Researcher: The site on this single-stranded DNA-binding protein from Bacilli mixes nonpolar strand residues with charged and polar neighbours, alongside loops bearing aromatic rings and carboxylates. How does a helical minibinder cover such a surface without stripping polar groups of water and leaving them unpaired?

The target is: MINNVVLVGRLTKDPDIRNTQQGTTIASFTLAVNRNFKDQNGKREADFINCVAWRKTAELIENHVSKGQQIGVVGRVQTRSYDNQQGQKVFVTEIVVNELQFLESKGNRNQNNNQSNTDFSDPFGGTSIDISDDDLPFV

The starting binder is: SKERREMLIEQFEALREQAKQEPGEKAKRFARAFERMKEKVKKAKPFELKKMVRALLRMAILFQNFLDNQ

In silico complex, binder last:
Amino acid sequence: MINNVVLVGRLTKDPDIRNTQQGTTIASFTLAVNRNFKDQNGKREADFINCVAWRKTAELIENHVSKGQQIGVVGRVQTRSYDNQQGQKVFVTEIVVNELQFLESKGNRNQNNNQSNTDFSDPFGGTSIDISDDDLPFV
Amino acid sequence: SKERREMLIEQFEALREQAKQEPGEKAKRFARAFERMKEKVKKAKPFELKKMVRALLRMAILFQNFLDNQ
């Protein structure tokens, strides 16, 4: 029924890319998601969230996403289990990603992603990383 | 699509509430932007909702960067 999660975080390592026997691409990765509060020592702790993506989403991750990159995802919580070598059932909780976005963070190449200030990145206007009072996305 | 619309409304409202807890004019602008997006989602045609998911994620990234620098 209701099972939606939105996360913004950074990859802790390069994604693990695999293919099934049927040729489907699977990407596995962990997001470090900062908590919105600082602790008593002034440090932000992070939650480390296991994520998996399939097919087209996994291919986007393979081609565009690497360690340390900040991404936003929409997904759903899914659990699975397996039996370990001791016969114990182990439960794994992960986010199955169905939507993915990242800002143009590959500025070292600066692929002229700036050349597209069109509505494709923001249906109602351009998307700017520098937020001004009146330039927030309308989308 | 109905599920996508409901998710978008809930997420923009949650982001608006979170922005309202932050001090400063930039936080108020985020809150207003989230409110405007929530209202646009309510009126959006189904084919527009995928673009709005992309907007949600981009705005969430910008907001997280704002929070990280507070």

Modeller: All structures and binding effects here are computed predictions, not experimental findings. Each variant is made from, and compared with, the best design so far, called the template.

Researcher: Take Q11L+K26M+R29Q+L62I, spanning all three binder helices. Gln11 rests on target Val6, Lys26 grazes target Ile131, Arg29 meets target Asp133, and Leu62 touches target Leu103 and Ile131. What happens?

Modeller: The score is about level, so the template stays. In a shifted pose, Leu11 spreads over target Asn4, Val5, Val6 and Val74, while the other new residues meet the target loop between Thr118 and Phe124. The rearrangement brings no net predicted benefit.

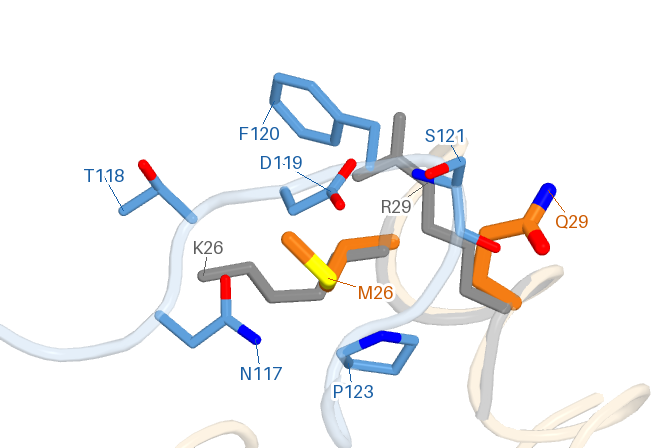
R29Q+K26M near target Thr118, Phe120 and Pro123, with the old binder overlaid on the new pose, old side chains gray, new ones orange and target residues blue. Dashes in these pictures mark polar contacts in a single prediction; only those that persist from model to model count as bonds in the text.

Researcher: And E10D+M37F? Binder Glu10, in helix 1, brushes target Ile2; Met37, in helix 2, lies against target Phe138.

Modeller: The modelled interaction hardly changes. The pose shifts and neither replacement holds a contact, suggesting the original ones contribute little.

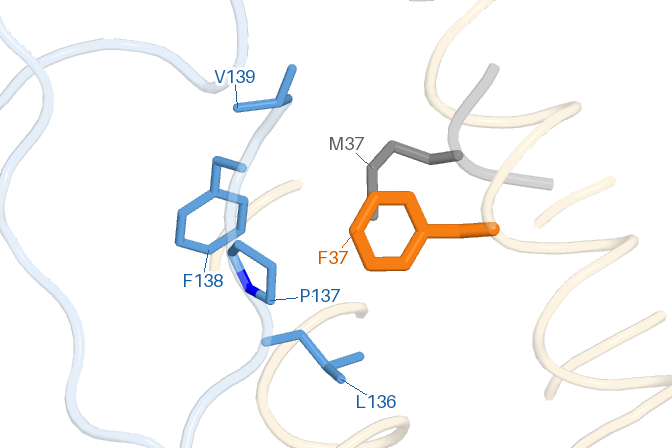
M37F beside target Leu136, Pro137 and Phe138.

Researcher: L57I+R58K+L62Y+L67V alters helix 3. Leu57 covers the target strands at Gly72 to Val74 and Glu99 to Gln101. Arg58 and Leu62 share target Leu103, and Leu67's backbone hydrogen-bonds to target Arg44.

Modeller: This roughly ties with the template and is not kept. Ile57 covers much the same patch, Lys58 bonds to target Phe102's backbone, and Tyr62 reaches target Phe120 and Pro123. Val67 retains the backbone bond, which needs no particular side chain.

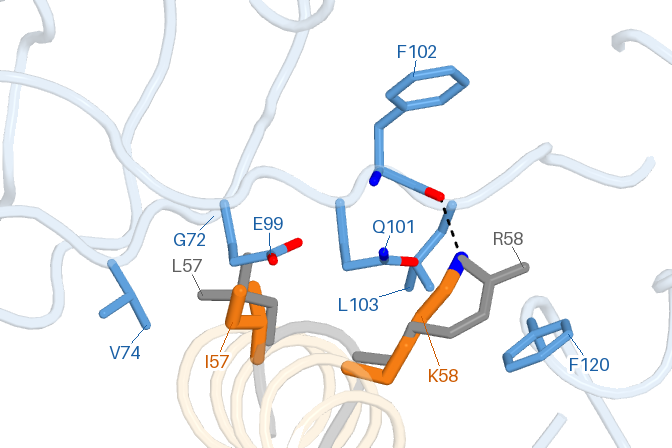
L57I+R58K with target Val74, Gln101 and Phe102.

Researcher: What about E48L+R54A+A55M+L62Y, also in helix 3? Glu48 and Ala55 lack steady partners, Arg54 touches target Gln101, and Leu62 meets target Leu103 and Ile131.

Modeller: The variant is superior by the score and becomes the template. Leu48 finds target Ile129, Met55 target Phe124, and Tyr62 target Leu103 and Phe138. Ala54 keeps its predecessor's contact, and in the shifted pose binder Lys50 forms a salt bridge with target Glu99. Burying nonpolar loop residues probably helps, though no single substitution can take the credit.

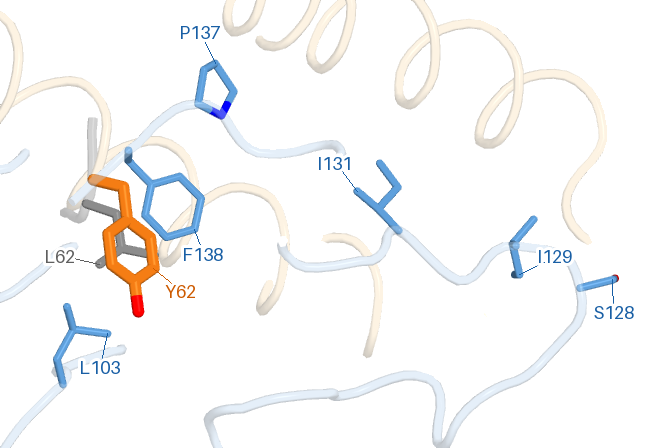
L62Y among target Leu103, Ile131 and Phe138.

Researcher: In E10Q+K40R, Glu10 currently has no steady partner, while Lys40, in helix 2, hydrogen-bonds to target Asp130's backbone. Any effect?

Modeller: Essentially none by the score. Gln10 remains free and Arg40 only skims target Ile131 and Ser132, so that bond seems dispensable.

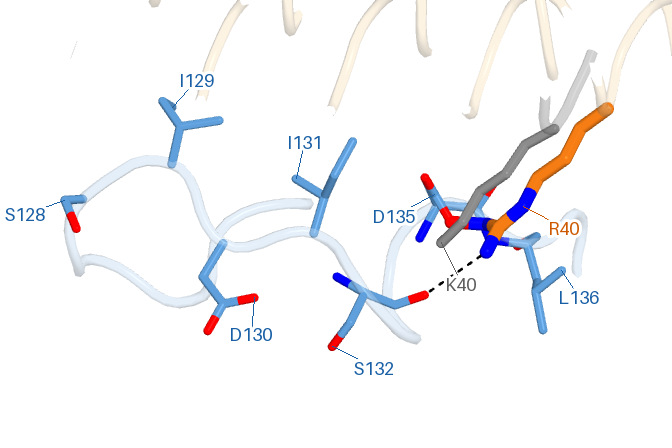
K40R near target Asp130, Ile131 and Ser132.

Researcher: K40Q+L57R replaces that same lysine and the leucine lying across the target strands. How does it fare?

Modeller: The modelled interaction gets far weaker, and no reliable pose emerges. A long, charged arginine on a largely nonpolar patch is the likely cause, although it is not tested alone.

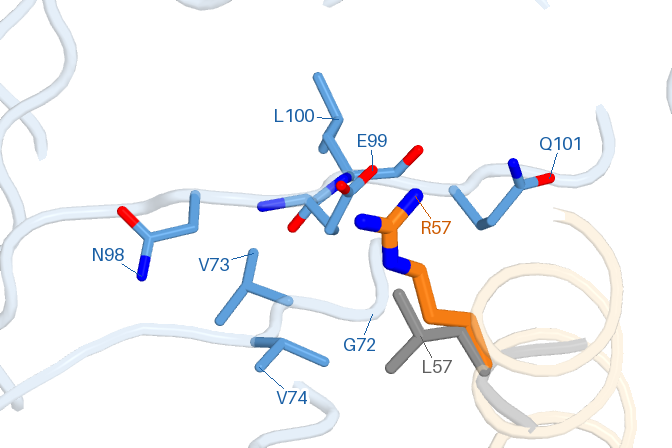
L57R overlaid on the earlier pose, with target Gly72, Val74 and Leu100.

Researcher: Consider M7S+L48Y+A54L+A60V. Binder Met7, Leu48 and Ala54 touch target Asn4, Ile129 and Gln101 respectively, and Ala60 grazes target Val8.

Modeller: It is far inferior by the score, and the binder cannot be placed with confidence. Enlarging both alanines might crowd helix 3 against the strands, but there are no contacts to confirm that.

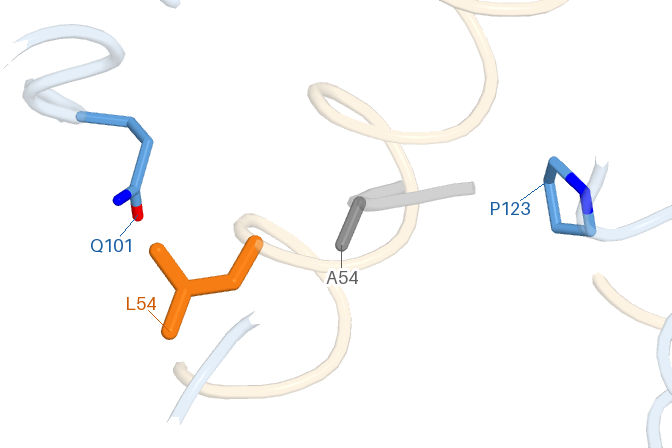
A54L with target Gln101 and Pro123.

Researcher: What of K40V+K50R+A54P+Q64N? Lys40 bonds to target Asp130, Lys50 pairs with target Glu99, and Ala54 and Gln64 rest on target Gln101 and Val8.

Modeller: Predicted binding becomes much weaker. Val40 meets target Ile129, and Pro54 and Asn64 keep the old partners, but Arg50 loses the salt bridge. Proline, lacking a backbone amide hydrogen, may destabilize helix 3; the lost bridge need not be the cause.

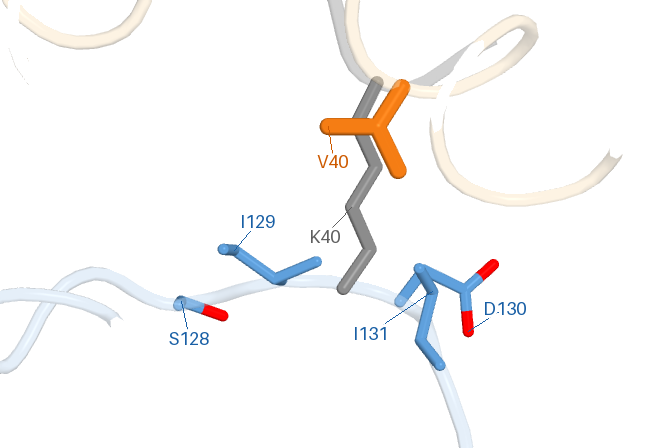
K40V beside target Ile129 and Asp130.

Researcher: In L48F+I61Y, Leu48 touches target Ile129, while Ile61, in helix 3, sits among target Val8, Gln70, Ile71, Gly72 and Leu103. The result?

Modeller: By the score, it is greatly inferior. Phe48 keeps its partner, but Tyr61 loses target Ile71 and Gly72, and binder Ala54 and Leu57 shed strand contacts. The ring may be too large, levering the helix away.

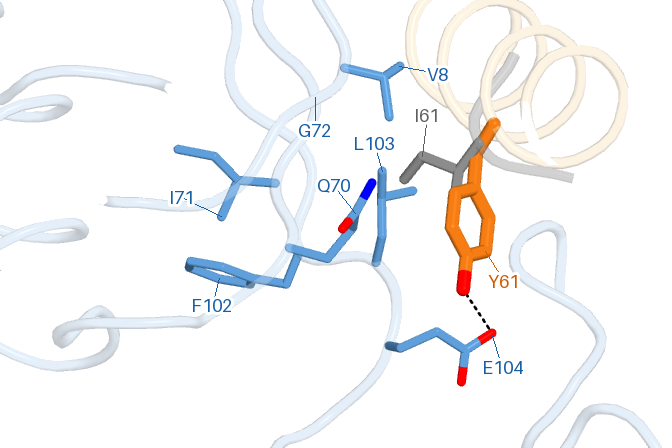
I61Y among target Val8, Gln70, Gly72 and Leu103.

Researcher: I61N+L67D changes that isoleucine and Leu67, whose backbone bonds to target Arg44. What follows?

Modeller: A much weaker modelled interaction. Asn61 hydrogen-bonds to target Gln70, but Asp67 has no partner, the pose shifts and binder Lys50's salt bridge goes. One new bond probably cannot repay the loss of nonpolar burial.

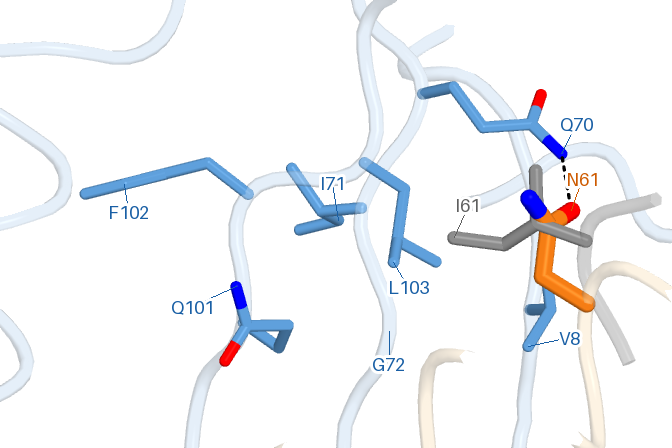
I61N with target Val8, Gln70 and Leu103.

Researcher: How about Q11L+L57I? Gln11 touches target Val6, and Leu57 spans the target strands around Val74 and Leu100.

Modeller: The modelled interaction gets stronger, and both substitutions enter the template. Leu11 covers target Asn4, Val5, Val6 and Val74, while Ile57 keeps most of its patch. As the pose shifts, binder Glu10 bonds to target Asn4, Phe30 meets target Phe124, and Leu56 meets target Val6. Leucine plausibly suits these valines better than glutamine does. Yet each substitution appeared earlier in a level variant, so the benefit seems to depend on their pairing or surroundings.

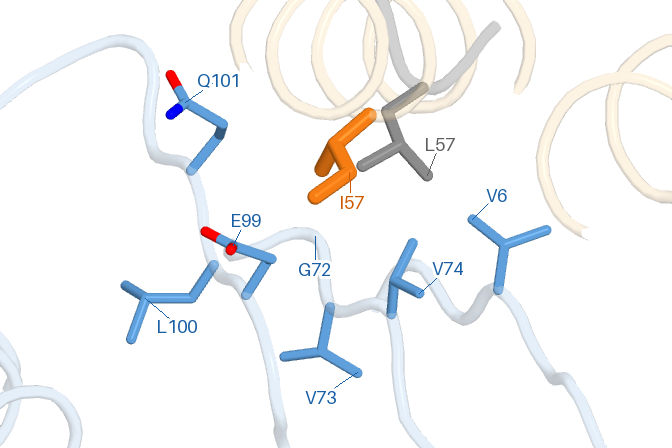
L57I against target Gly72, Val74 and Leu100.

Researcher: Take R29Y+L67E. Arg29 now lies on target Ile129, and Leu67 brushes target Asn36 and Arg44.

Modeller: The score barely moves, leaving the template in place. Tyr29 meets target Phe124 and Glu67 makes a backbone bond to target Arg44. Both positions appear tolerant.

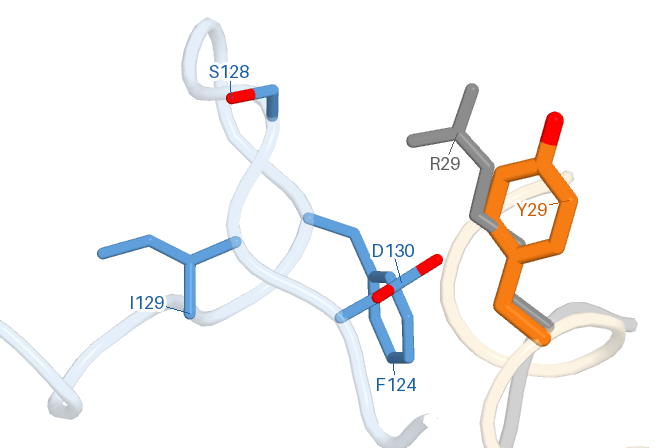
R29Y near target Phe124 and Ile129.

Researcher: And K50T+M55Q? Lys50 pairs with target Glu99, and Met55 nestles against target Phe120, Pro137 and Phe138.

Modeller: Predicted binding is about unchanged. Thr50 loses the salt bridge and Gln55 merely grazes target Leu136. The contacts do not explain the tie, which suggests that neither interaction is essential.

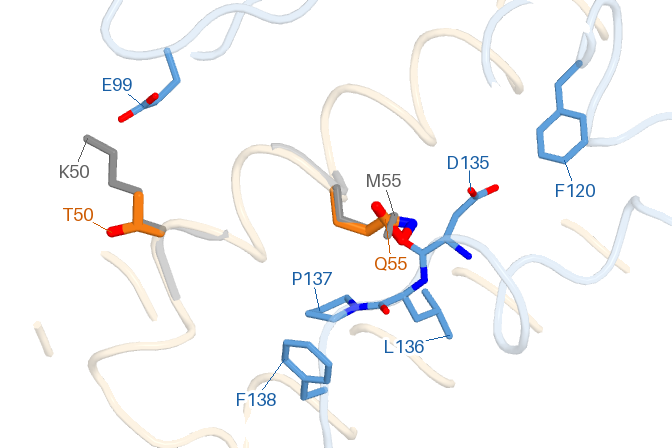
K50T+M55Q with target Glu99, Phe120, Leu136 and Phe138.

Researcher: In L15D+E22L, Leu15 in helix 1 lightly touches target Val6, and Glu22 in a binder loop skims target Asn36. What happens?

Modeller: The variant is far inferior by the score, with no dependable pose. Such faint original contacts hardly explain it; aspartate at 15 might disrupt the binder's own helix packing.

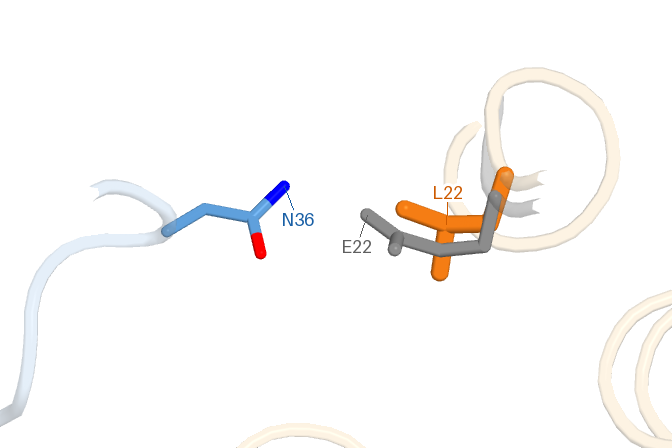
E22L overlaid on the earlier pose, near target Asn36.

Researcher: What about R29I+L48F+K51L+I61L? Arg29 meets target Ile129, Lys51 and, faintly, Leu48 meet target Phe138, and Ile61 contacts target Val8, Gly72, Gln101 and Leu103.

Modeller: The modelled interaction weakens sharply. Leu61 retains only target Leu103, the other replacements hold nothing, and binder Ile57 loses strand contacts, although Arg4 gains a salt bridge to target Glu99. Isoleucine's branching near the backbone may matter at 61, but the accompanying substitutions cloud that inference.

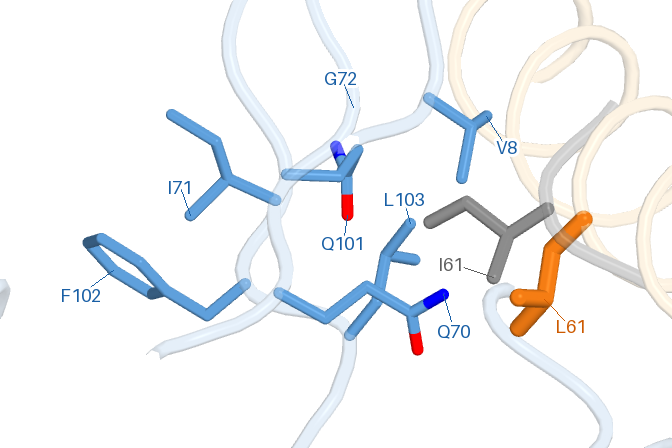
I61L among target Val8, Gly72, Gln101 and Leu103.

Researcher: L11D+L67V replaces Leu11, on target Asn4 and the neighbouring valines, and Leu67, just touching target Asn36 and Arg44. How does it compare?

Modeller: It is inferior by a wide margin in the score. The binder adopts a different pose, with Asp11 at target Lys56, Leu60 and His64, and Val67 free. Since L67V appeared in a level variant, the likelier cause is the cost of burying a carboxylate against valines.

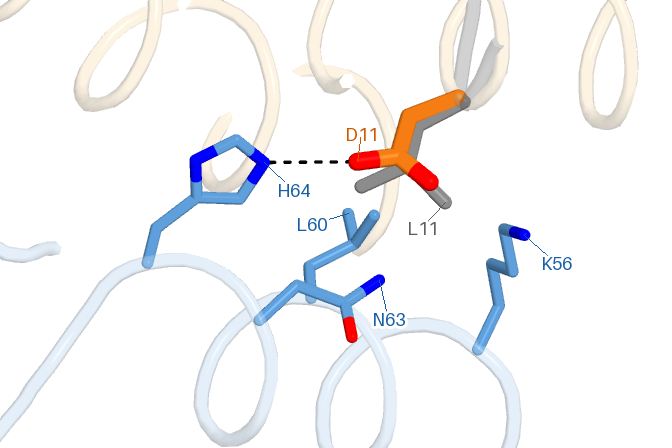
L11D with target Lys56, Leu60 and His64, the old binder overlaid on the new pose.

Researcher: And L11S+L56I? Both binder leucines touch target Val6, from helices 1 and 3.

Modeller: Modelled binding gets far weaker. Ser11 hydrogen-bonds to target Asn4 but leaves the valines, and Ile56 only brushes target Val74. Binder Glu10 and Phe30 also lose their partners. Reduced nonpolar coverage is a plausible reason, with either substitution contributing.

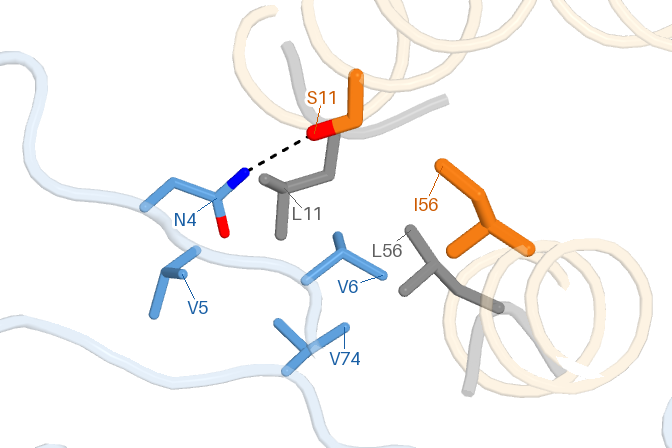
L11S+L56I beside target Asn4, Val6 and Val74.

Researcher: M52Q+N65A lies in helix 3, where Met52 touches target Phe138 and Asn65 hydrogen-bonds to target Gln70. The outcome?

Modeller: It is inferior by the score. Neither replacement keeps a steady contact, so the loss could reflect the methionine's packing on the ring, the amide's bond, or both.

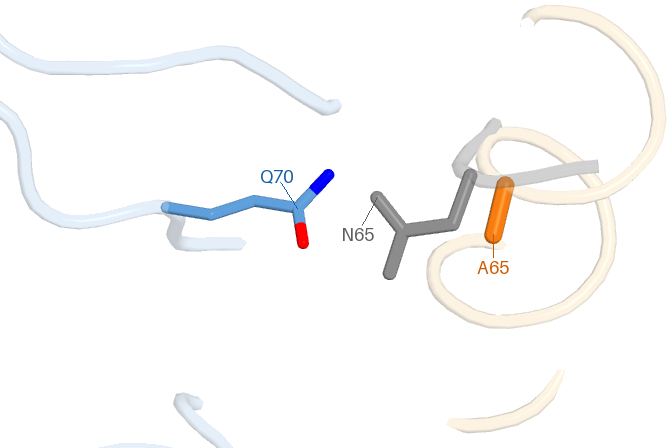
N65A beside target Gln70.

Researcher: Consider E22S+R29S+R58E+A60M. Glu22 grazes target Asn36, Arg29 meets target Ile129, Arg58 lies on target Gln101 and bonds to target Asn117, and Ala60 skims target Val6 and Val8.

Modeller: The modelled interaction becomes much weaker, and no trustworthy pose results. Charge reversal at 58 or crowding at 60 could be responsible, but neither is isolated.

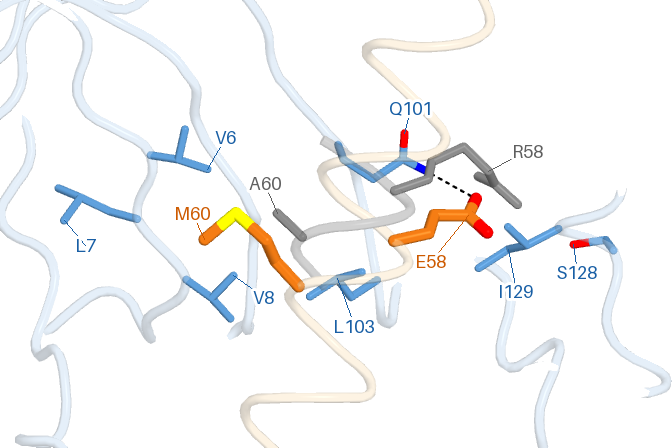
R58E+A60M with target Val6, Val8 and Gln101.

Researcher: Which design is best overall?

Modeller: The template carrying Q11L+E48L+R54A+A55M+L57I+L62Y. It is far superior to the start by the score, and its interface is confidently predicted.

Its sequence is: SKERREMLIELFEALREQAKQEPGEKAKRFARAFERMKEKVKKAKPFLLKKMVAMLIRMAIYFQNFLDNQ

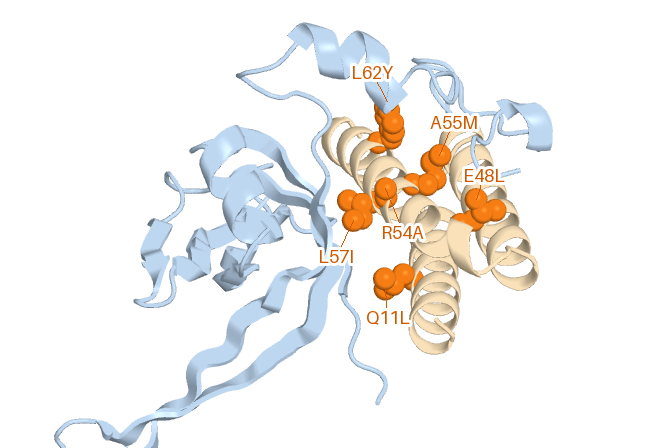
The final complex, with the target pale blue, the binder pale orange and side chains that differ from the start as orange spheres.

Researcher: What does this target want from a binder?

Modeller: The predictions favor closely fitting aliphatic side chains on the target strands: binder Leu11 and Leu56 around target Val6, and Ile57 and Ile61 around target Gly72. Nonpolar cover for the target's loop phenylalanines, from binder Phe30, Met52 and Tyr62, appears useful too. Around that core, binder Glu10, Arg58 and Asn65 supply hydrogen bonds, whereas the salt bridge at 50 and the packing at 55 seem optional.

With the caution that substitutions came in groups, the predictions disfavor charge at binder positions 11, 15 and 57, small polar residues at 11 and 61, and a larger or differently branched residue at 61. They also argue against an acid at 58, proline within helix 3, and added bulk at 54 and 60, where alanine probably lets the helix lie close to the target.